# Designing a minibinder for a PepSY domain

A tryptophan lies among the strands of this binding site, surrounded by arginines and lysines. It belongs to the target, a PepSY domain-containing protein from Chloroflexota.

Target sequence: MDPKTIKSISAQIYRQFPEMSGIAPKVRARPVPESQRAFKKPAAPTYLLNYQTKAALPEGKSISRWVRVVVDAQGKIIKITTSH

Starting binder, 94 residues: SRERRQRRRLRSIGRRVVRKLSNGGDVSDRELAALERAARGNREVSRDALRAIRKYRRAMRKGGFSSPRARNRAVDEFIEAIWDLEDSLDAVDQ

Predicted starting complex, target first:
């Protein structure tokens, strides 16, 4: 995925989730379920962008907040899921 | 359908586990066992996802982790596996 596209997506995410500002996402190709792969149906590729922040708690525990973004190959946001 | 109900149940258990761990809480062995059983009942769940669930459950049954850093790393890895699993279920359910 093009770095300019990642930057554009991230700007949208930072506006909606200011707590994620400055967090570089982990980017992966979206896995294809085994049943779909067996039938070899063509599908446009999609990607996962995972944004995570952590806050420390006592005894070494932490609070994690996640924003998980599914995008198409052109960088259009298809779905946003949060840890809330 | 029976399969859709099973996917819904797995998704529900997974979301609760992620919520507890994301907020710094613990998950009981009973909850981890329920997650593992539900994952085994779904053919959409990859062997890697099932392996990650079993790995985390095994570590918790052995009394946890040697350090807070090791715990946090294991929790993050486990949470990511649950999200990958849920994404696989979403792809089937559209």
């Amino acid at each position: 995925m093009d770095p300019k596209t990642i930057k554009s997506i991230s700007a949208q995410i930072y506006r909606q989730f200011p707590e994620m500002s400055g967090i570089a996402p982990k980017v992966r190709a979206r896995p294809v379920p085994e049943s779909q792969r067996a039938f070899k149906k063509p599908a446009a590729p999609t990607y996962l962008l995972n944004y995570q922040t952590k806050a420390a708690l006592p005894e070494g525990k932490s609070i994690s907040r996640w924003v998980r973004v599914v995008v198409d190959a052109q960088g259009k946001i298809i779905k946003i899921t949060t840890s809330h | 359908s029976r399969e859709r109900r099973q996917r819904r149940r797995l998704r529900s258990i997974g979301r609760r586990v992620v919520r507890k761990l994301s907020n710094g809480g613990d998950v009981s062995d009973r909850e981890l066992a329920a997650l593992e059983r539900a994952a085994r009942g779904n053919r959409e769940v990859s062997r890697d996802a099932l392996r990650a669930i079993r790995k985390y459950r095994r570590a918790m049954r052995k009394g946890g982790f040697s350090s807070p850093r090791a715990r946090n790393r294991a929790v993050d890895e486990f949470i990511e596996a649950i999200w990958d699993l849920e994404d696989s279920l979403d792809a089937v359910d559209q």

All structures and mutational effects described here are computed, not measured.

Each design mutates the working design, the best so far, and its mutations are kept only where stated. Target residues are always marked as such; all others are the binder's.

## Helices 1 and 4 against the target's strands

Design 1: what does N72Q+E80N+S88R+A91S do to helix 4?

Result: Predicted affinity is lower. Q72 trades a hydrogen bond to target G60 for one to target S62, and S91 leaves target P33 and Q36 to bond with target R30. N80 and R88 only graze the target, while D26 loses its salt bridge to target K61. No single mutation can be blamed.

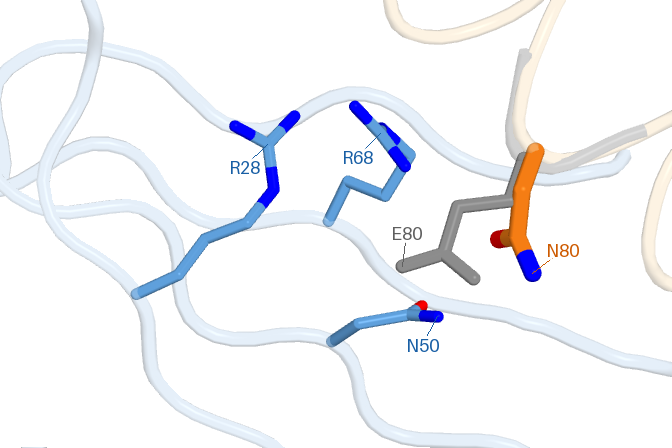
E80N near target R28, N50 and R68, with the old side chain gray, the new one orange and target residues blue. Throughout, dashed lines are the polar contacts of just the one model drawn; a bond that most other predictions lack is treated as absent in the text.

Design 2: what is the effect of W83D?

Result: The predicted effect is strongly negative. W83 rests against target W66 and R68, whereas the mutant cannot be placed reliably. Aspartate's charge apparently cannot replace a broad aromatic surface, even beside an arginine.

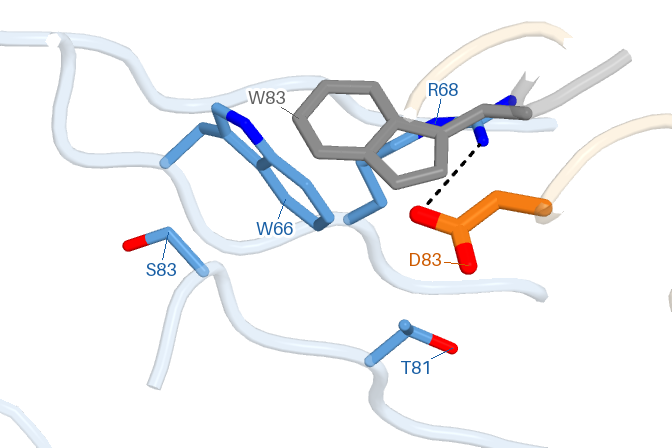
W83D beside target W66, R68, T81 and S83.

Design 3: how does N23I+S88D compare?

Result: It scores below the working design. On helix 1, isoleucine cannot make the hydrogen bond that N23 forms with target R65. D88 gains a salt bridge to target R30, but A91 loses contact with target P33. The losses seem to outweigh the new charge pair.

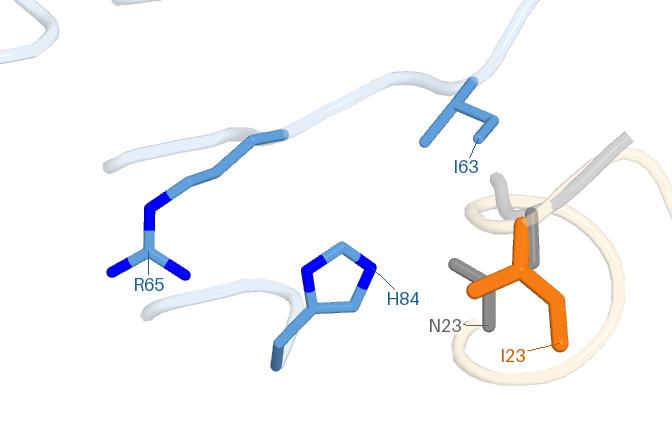
N23I near target I63, R65 and H84.

Design 4: what follows from R19Y+S22R in helix 1?

Result: The pair is predicted to be highly deleterious. R19 has no stable contact, but the S22 backbone hydrogen-bonds to that of target S64. The mutant's placement is uncertain; arginine may disturb this close approach.

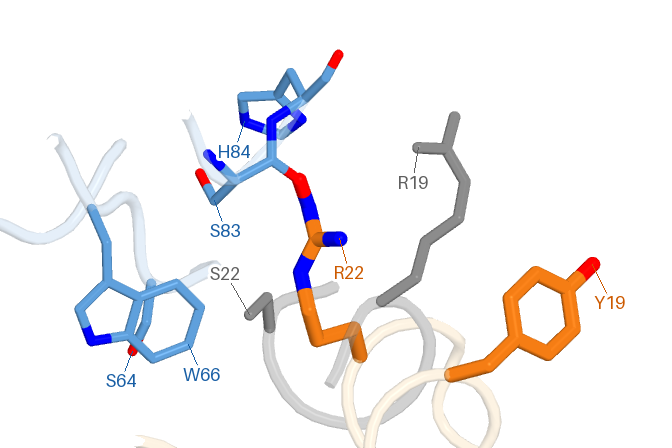
R19Y+S22R with target S64, W66, S83 and H84.

Design 5: what does R71Q change?

Result: It is expected to reduce affinity. R71, on helix 4, only brushes target K61, yet the mutant has no dependable binding arrangement. The contacts do not explain this.

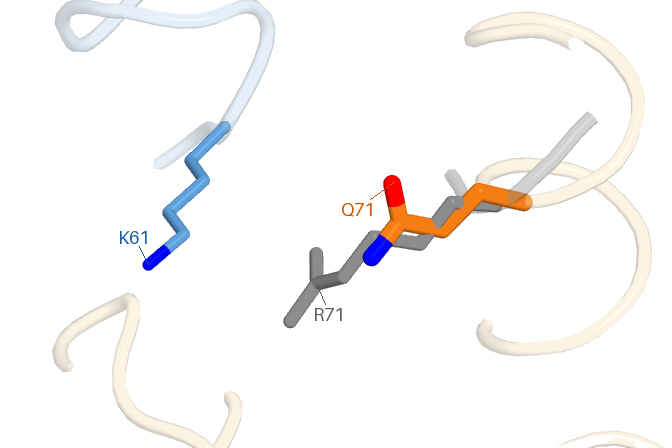
R71Q overlaid on the working design's pose, near target K61.

Design 6: how does S22D+N72Q+D76N+D84Y fare?

Result: Predicted affinity is far lower, and the complex is poorly defined. On helix 4, D76 normally pairs with target K54, and D84 with target R28 and R68. Removing both charges probably hurts on this basic surface, though the other mutations may contribute.

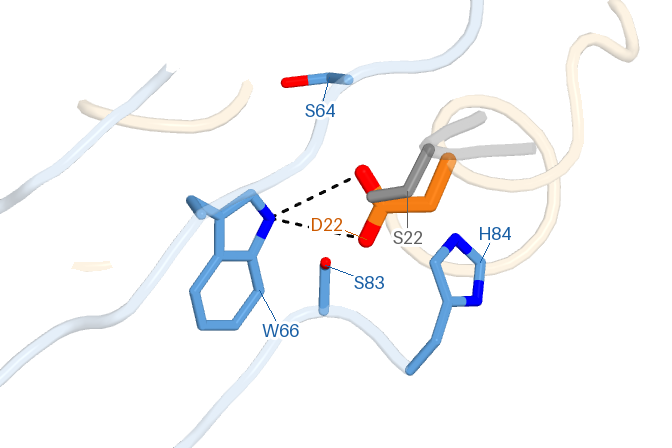
S22D near target S64, W66, S83 and H84.

## The interface and the residues behind it

Design 7: what comes of V18I in helix 1?

Result: The predicted effect is positive, and V18I joins the working design. Neither side chain contacts the target steadily, and a backbone hydrogen bond between W83 and target R68 disappears. The contacts offer no explanation; the extra carbon may improve the binder's own packing.

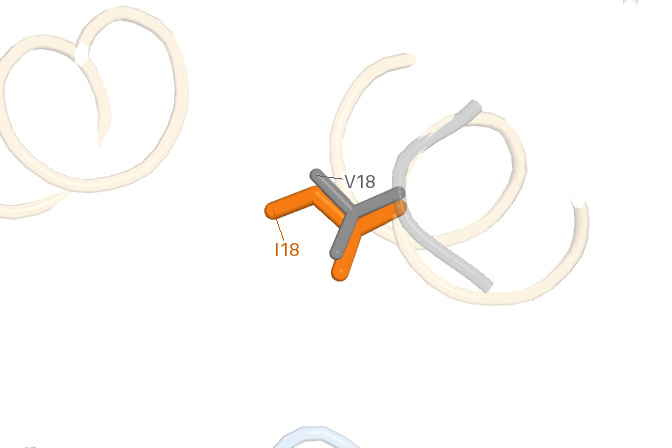
V18I, with no target residue close enough to draw.

Design 8: what happens with S22M+E44T?

Result: It scores far below the working design. M22 touches target I63, but the backbone bonds from position 22 to target S64 and from G24 to target S62 vanish. In a loop, T44 loses the bonds E44 makes to target S35. Disrupted backbone pairing is a plausible cause, though not isolated.

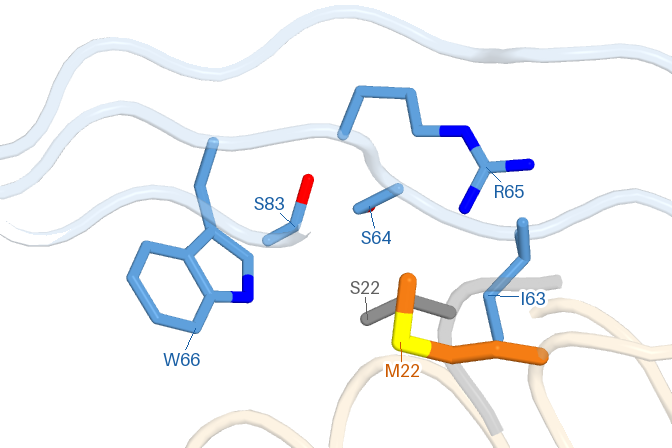
S22M beside target I63, S64, R65 and W66.

Design 9: how does E80L+Q94N perform?

Result: It is predicted to be deleterious. E80 forms salt bridges with target K26 and R28 and a hydrogen bond with target N50. Leucine instead lies against target N50 and W66, probably a poor exchange for those polar bonds. Terminal position 94 has no lasting contact either way.

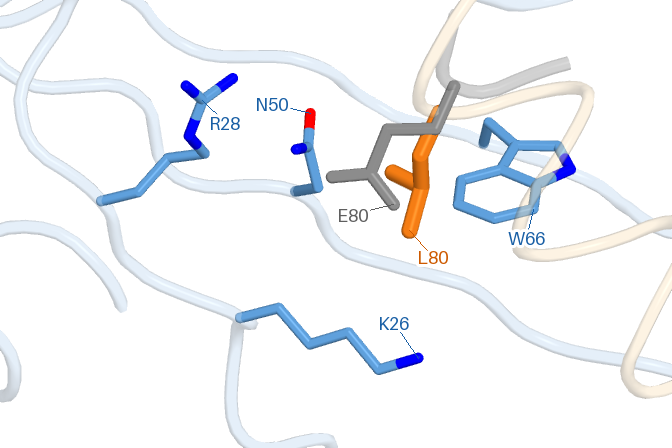
E80L among target K26, R28, N50 and W66.

Design 10: what does L50S+V92L do?

Result: Predicted affinity is higher, so both mutations are kept. Position 50, in helix 3, stays out of the interface, and L92 gives up a faint contact with target S35. The benefit may be indirect: I18 now meets target S83, and E44 reaches target P33 and E34, although W83 and S88 lose contacts.

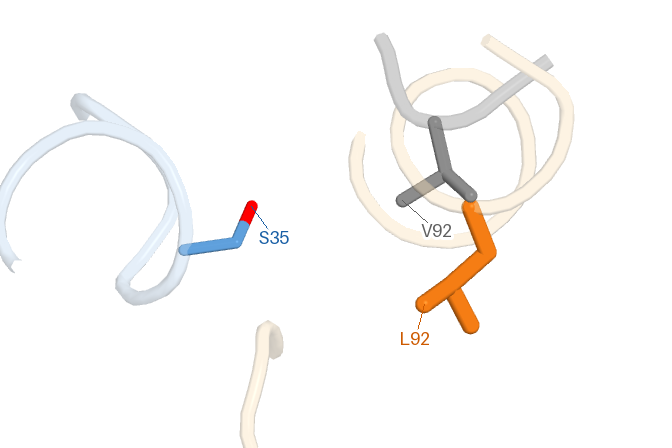
V92L near target S35.

## Helix 4 and the center of the site

Design 11: what is the effect of S22D+D76Y?

Result: It is expected to reduce affinity sharply. D76 bonds with target Q52, pairs with target K54 and touches target W66. Neutral, bulky tyrosine cannot keep the salt bridge, but the mutant's position is unresolved and S22D may share the blame.

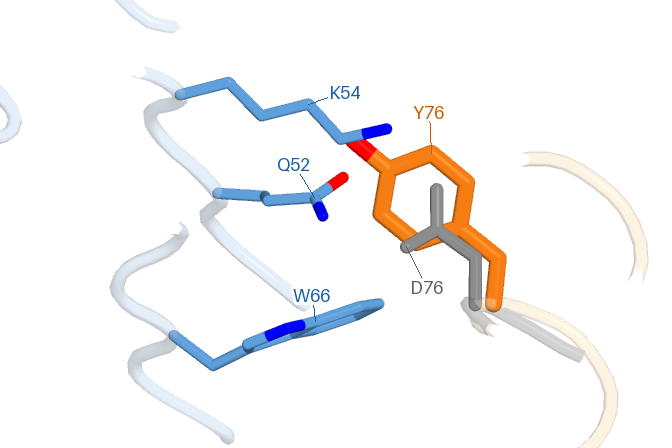
D76Y overlaid on the working design's pose, with target Q52, K54 and W66.

Design 12: how does D87Y compare?

Result: The predicted effect is strongly negative. Tyrosine contacts target R30, L48 and V70, but forfeits aspartate's salt bridges to target R30 and R68. D84 also loses its bridge to target R68. Charge appears to matter more here than added surface.

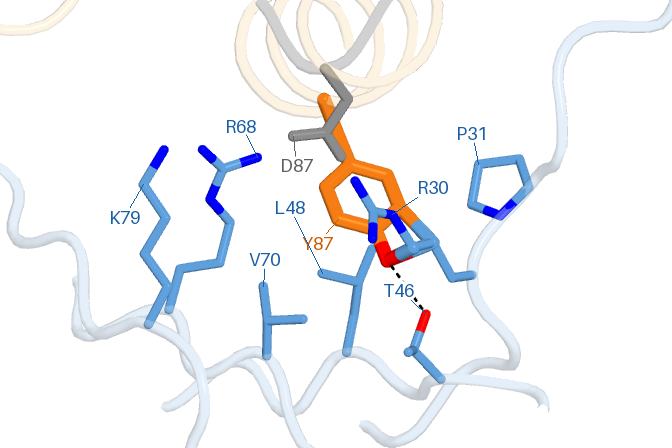
D87Y among target R30, L48, R68 and V70.

Design 13: what follows from W83F?

Result: It is expected to enhance affinity and enters the working design. Phenylalanine retains contact with target W66, R68 and T81 and adds target T82, whose backbone also gains a hydrogen bond from R15. Taken with W83D, this suggests that the position favors an aromatic ring, with the smaller one fitting better.

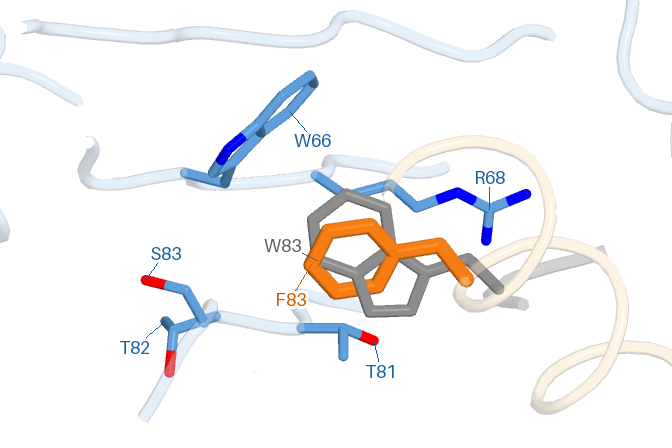
W83F against target W66, R68, T81 and T82.

## The strand edge, the proline loop and the binder's body

Design 14: what does R15T+S22H do to helix 1?

Result: Predicted affinity is much lower. Threonine loses the hydrogen bonds that the longer R15 makes to the backbone of target T82 and H84. Like methionine, H22 touches target I63 and loses the backbone bond to target S64. Either loss could matter.

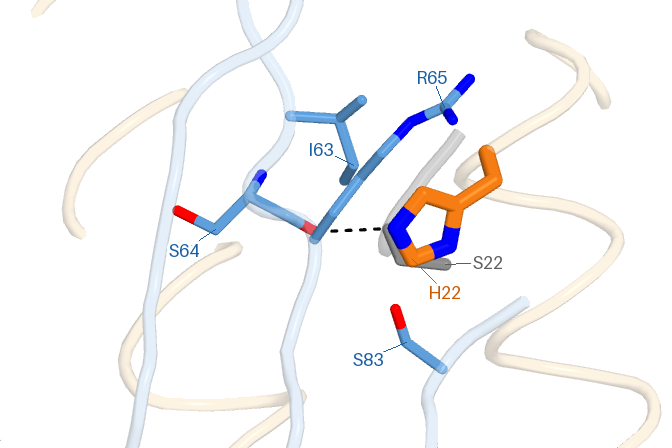
S22H beside target I63, S64, R65 and S83.

Design 15: how does R69K+S88I fare?

Result: It is predicted to be about neutral. Position 69 keeps its charge and stays clear of the target. Unlike serine, I88 leans on target P31 and P33, but this nonpolar contact brings no evident net gain.

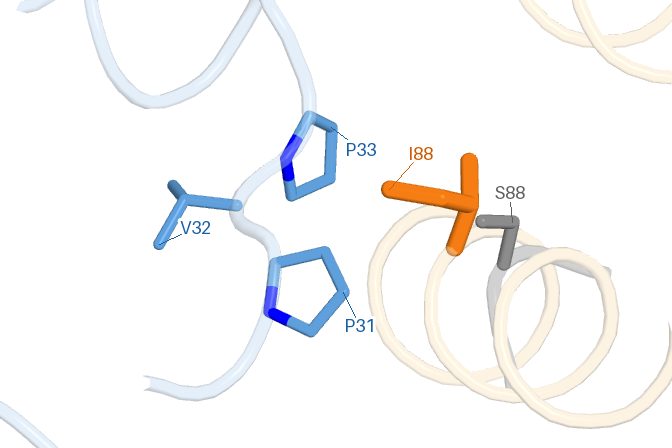
S88I beside target P31, V32 and P33.

Design 16: what happens with S12A+S88I?

Result: Predicted affinity is essentially unchanged. I88 again reaches target P33, while neither residue at position 12, in helix 1, engages the target. Losses elsewhere, including the bond from N72 to target G60, may offset the new contact.

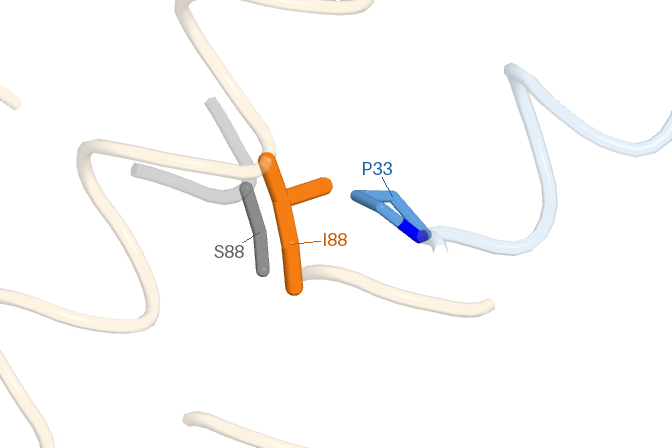
S88I next to target P33.

Design 17: what comes of I53V in helix 3?

Result: It scores about level with the working design. Neither residue holds a target contact, and trimming one carbon seems to be tolerated.

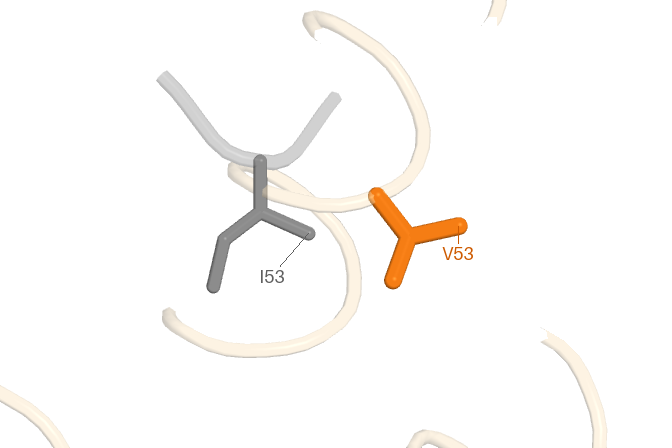
I53V, with no target residue within drawing range.

Design 18: how does R15Q+L21A+S22G+E80P perform?

Result: The combination is predicted to be severely deleterious, and no trustworthy complex emerges. It replaces R15, S22 and E80, all bonded to the target, along with L21, which skims target S62. Glycine may loosen helix 1 and proline may distort helix 4, but their effects cannot be separated.

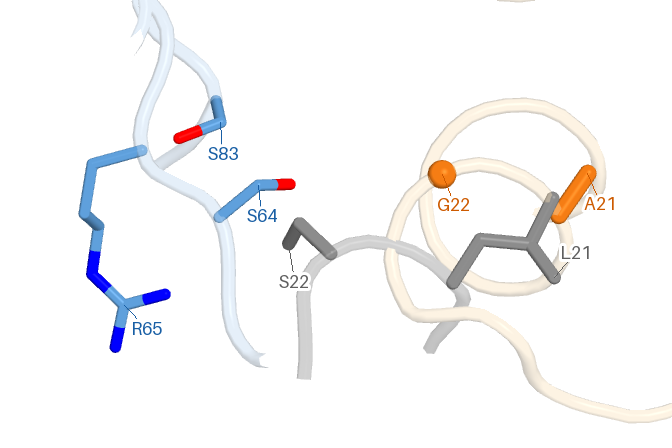
L21A+S22G overlaid on the working design's pose, near target S64, R65 and S83.

Design 19: what is the effect of E36V+N42L+S88I+L92V?

Result: It scores above the working design, and all four mutations are kept. I88 meets target P33, while positions 36 (helix 2), 42 (a loop) and 92 have no stable target contact before or after. Elsewhere, D26 pairs with target K61 and E80 touches target W66. Because the earlier S88I designs are neutral, the other mutations probably contribute, but none is isolated.

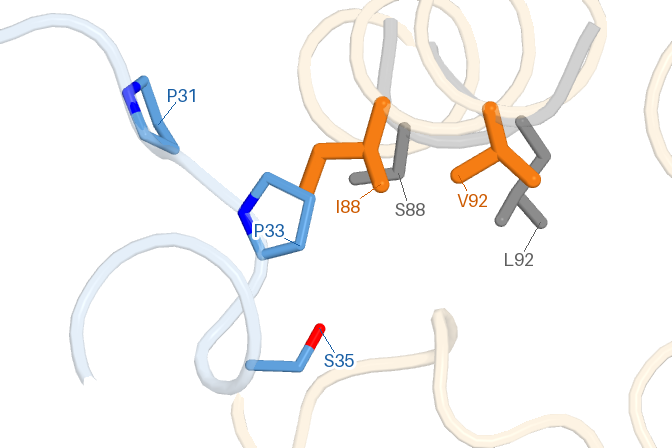
S88I+L92V near target P31, P33 and S35.

## The whole interface

Design 19 is the best overall and scores far above the start, with a confidently predicted interface. It carries V18I+E36V+N42L+L50S+W83F+S88I, and position 92 is back to valine.

Final sequence: SRERRQRRRLRSIGRRVIRKLSNGGDVSDRELAALVRAARGLREVSRDASRAIRKYRRAMRKGGFSSPRARNRAVDEFIEAIFDLEDILDAVDQ

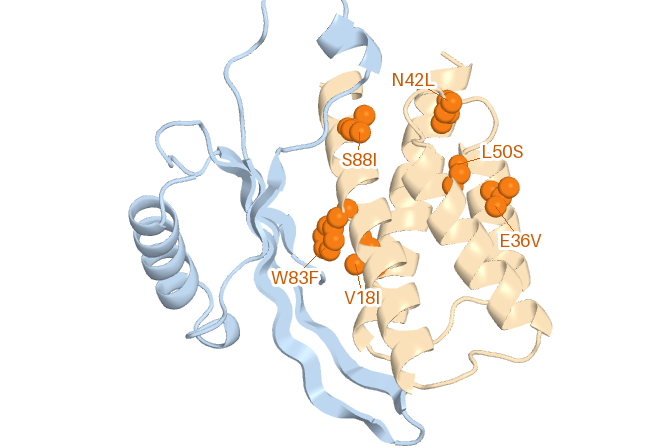
The final complex, with the target pale blue, the binder pale orange and side chains that differ from the start as orange spheres.

The predictions favor an aromatic residue at position 83 against target W66 and R68, with phenylalanine ahead of tryptophan. Around it they favor acids along helix 4: D76 for target K54, E80 for target R28, D84 for target R28 and R68, and D87 for target R30, R68 and K79. Of these acids, only D87 is tested alone.

At the strand edge, they favor keeping S22 and G24, whose backbones pair with target S64 and S62, supported by isoleucine at 18 and a long hydrogen-bond donor at 15. Isoleucine at 88 suits target P33, though it has no demonstrated benefit of its own.

They argue against aspartate at 83, glutamine at 71 and exchanging salt-bridging acids for nonpolar bulk. Replacing S22 also looks risky: every design that does so has far lower predicted affinity, although each carries other mutations too.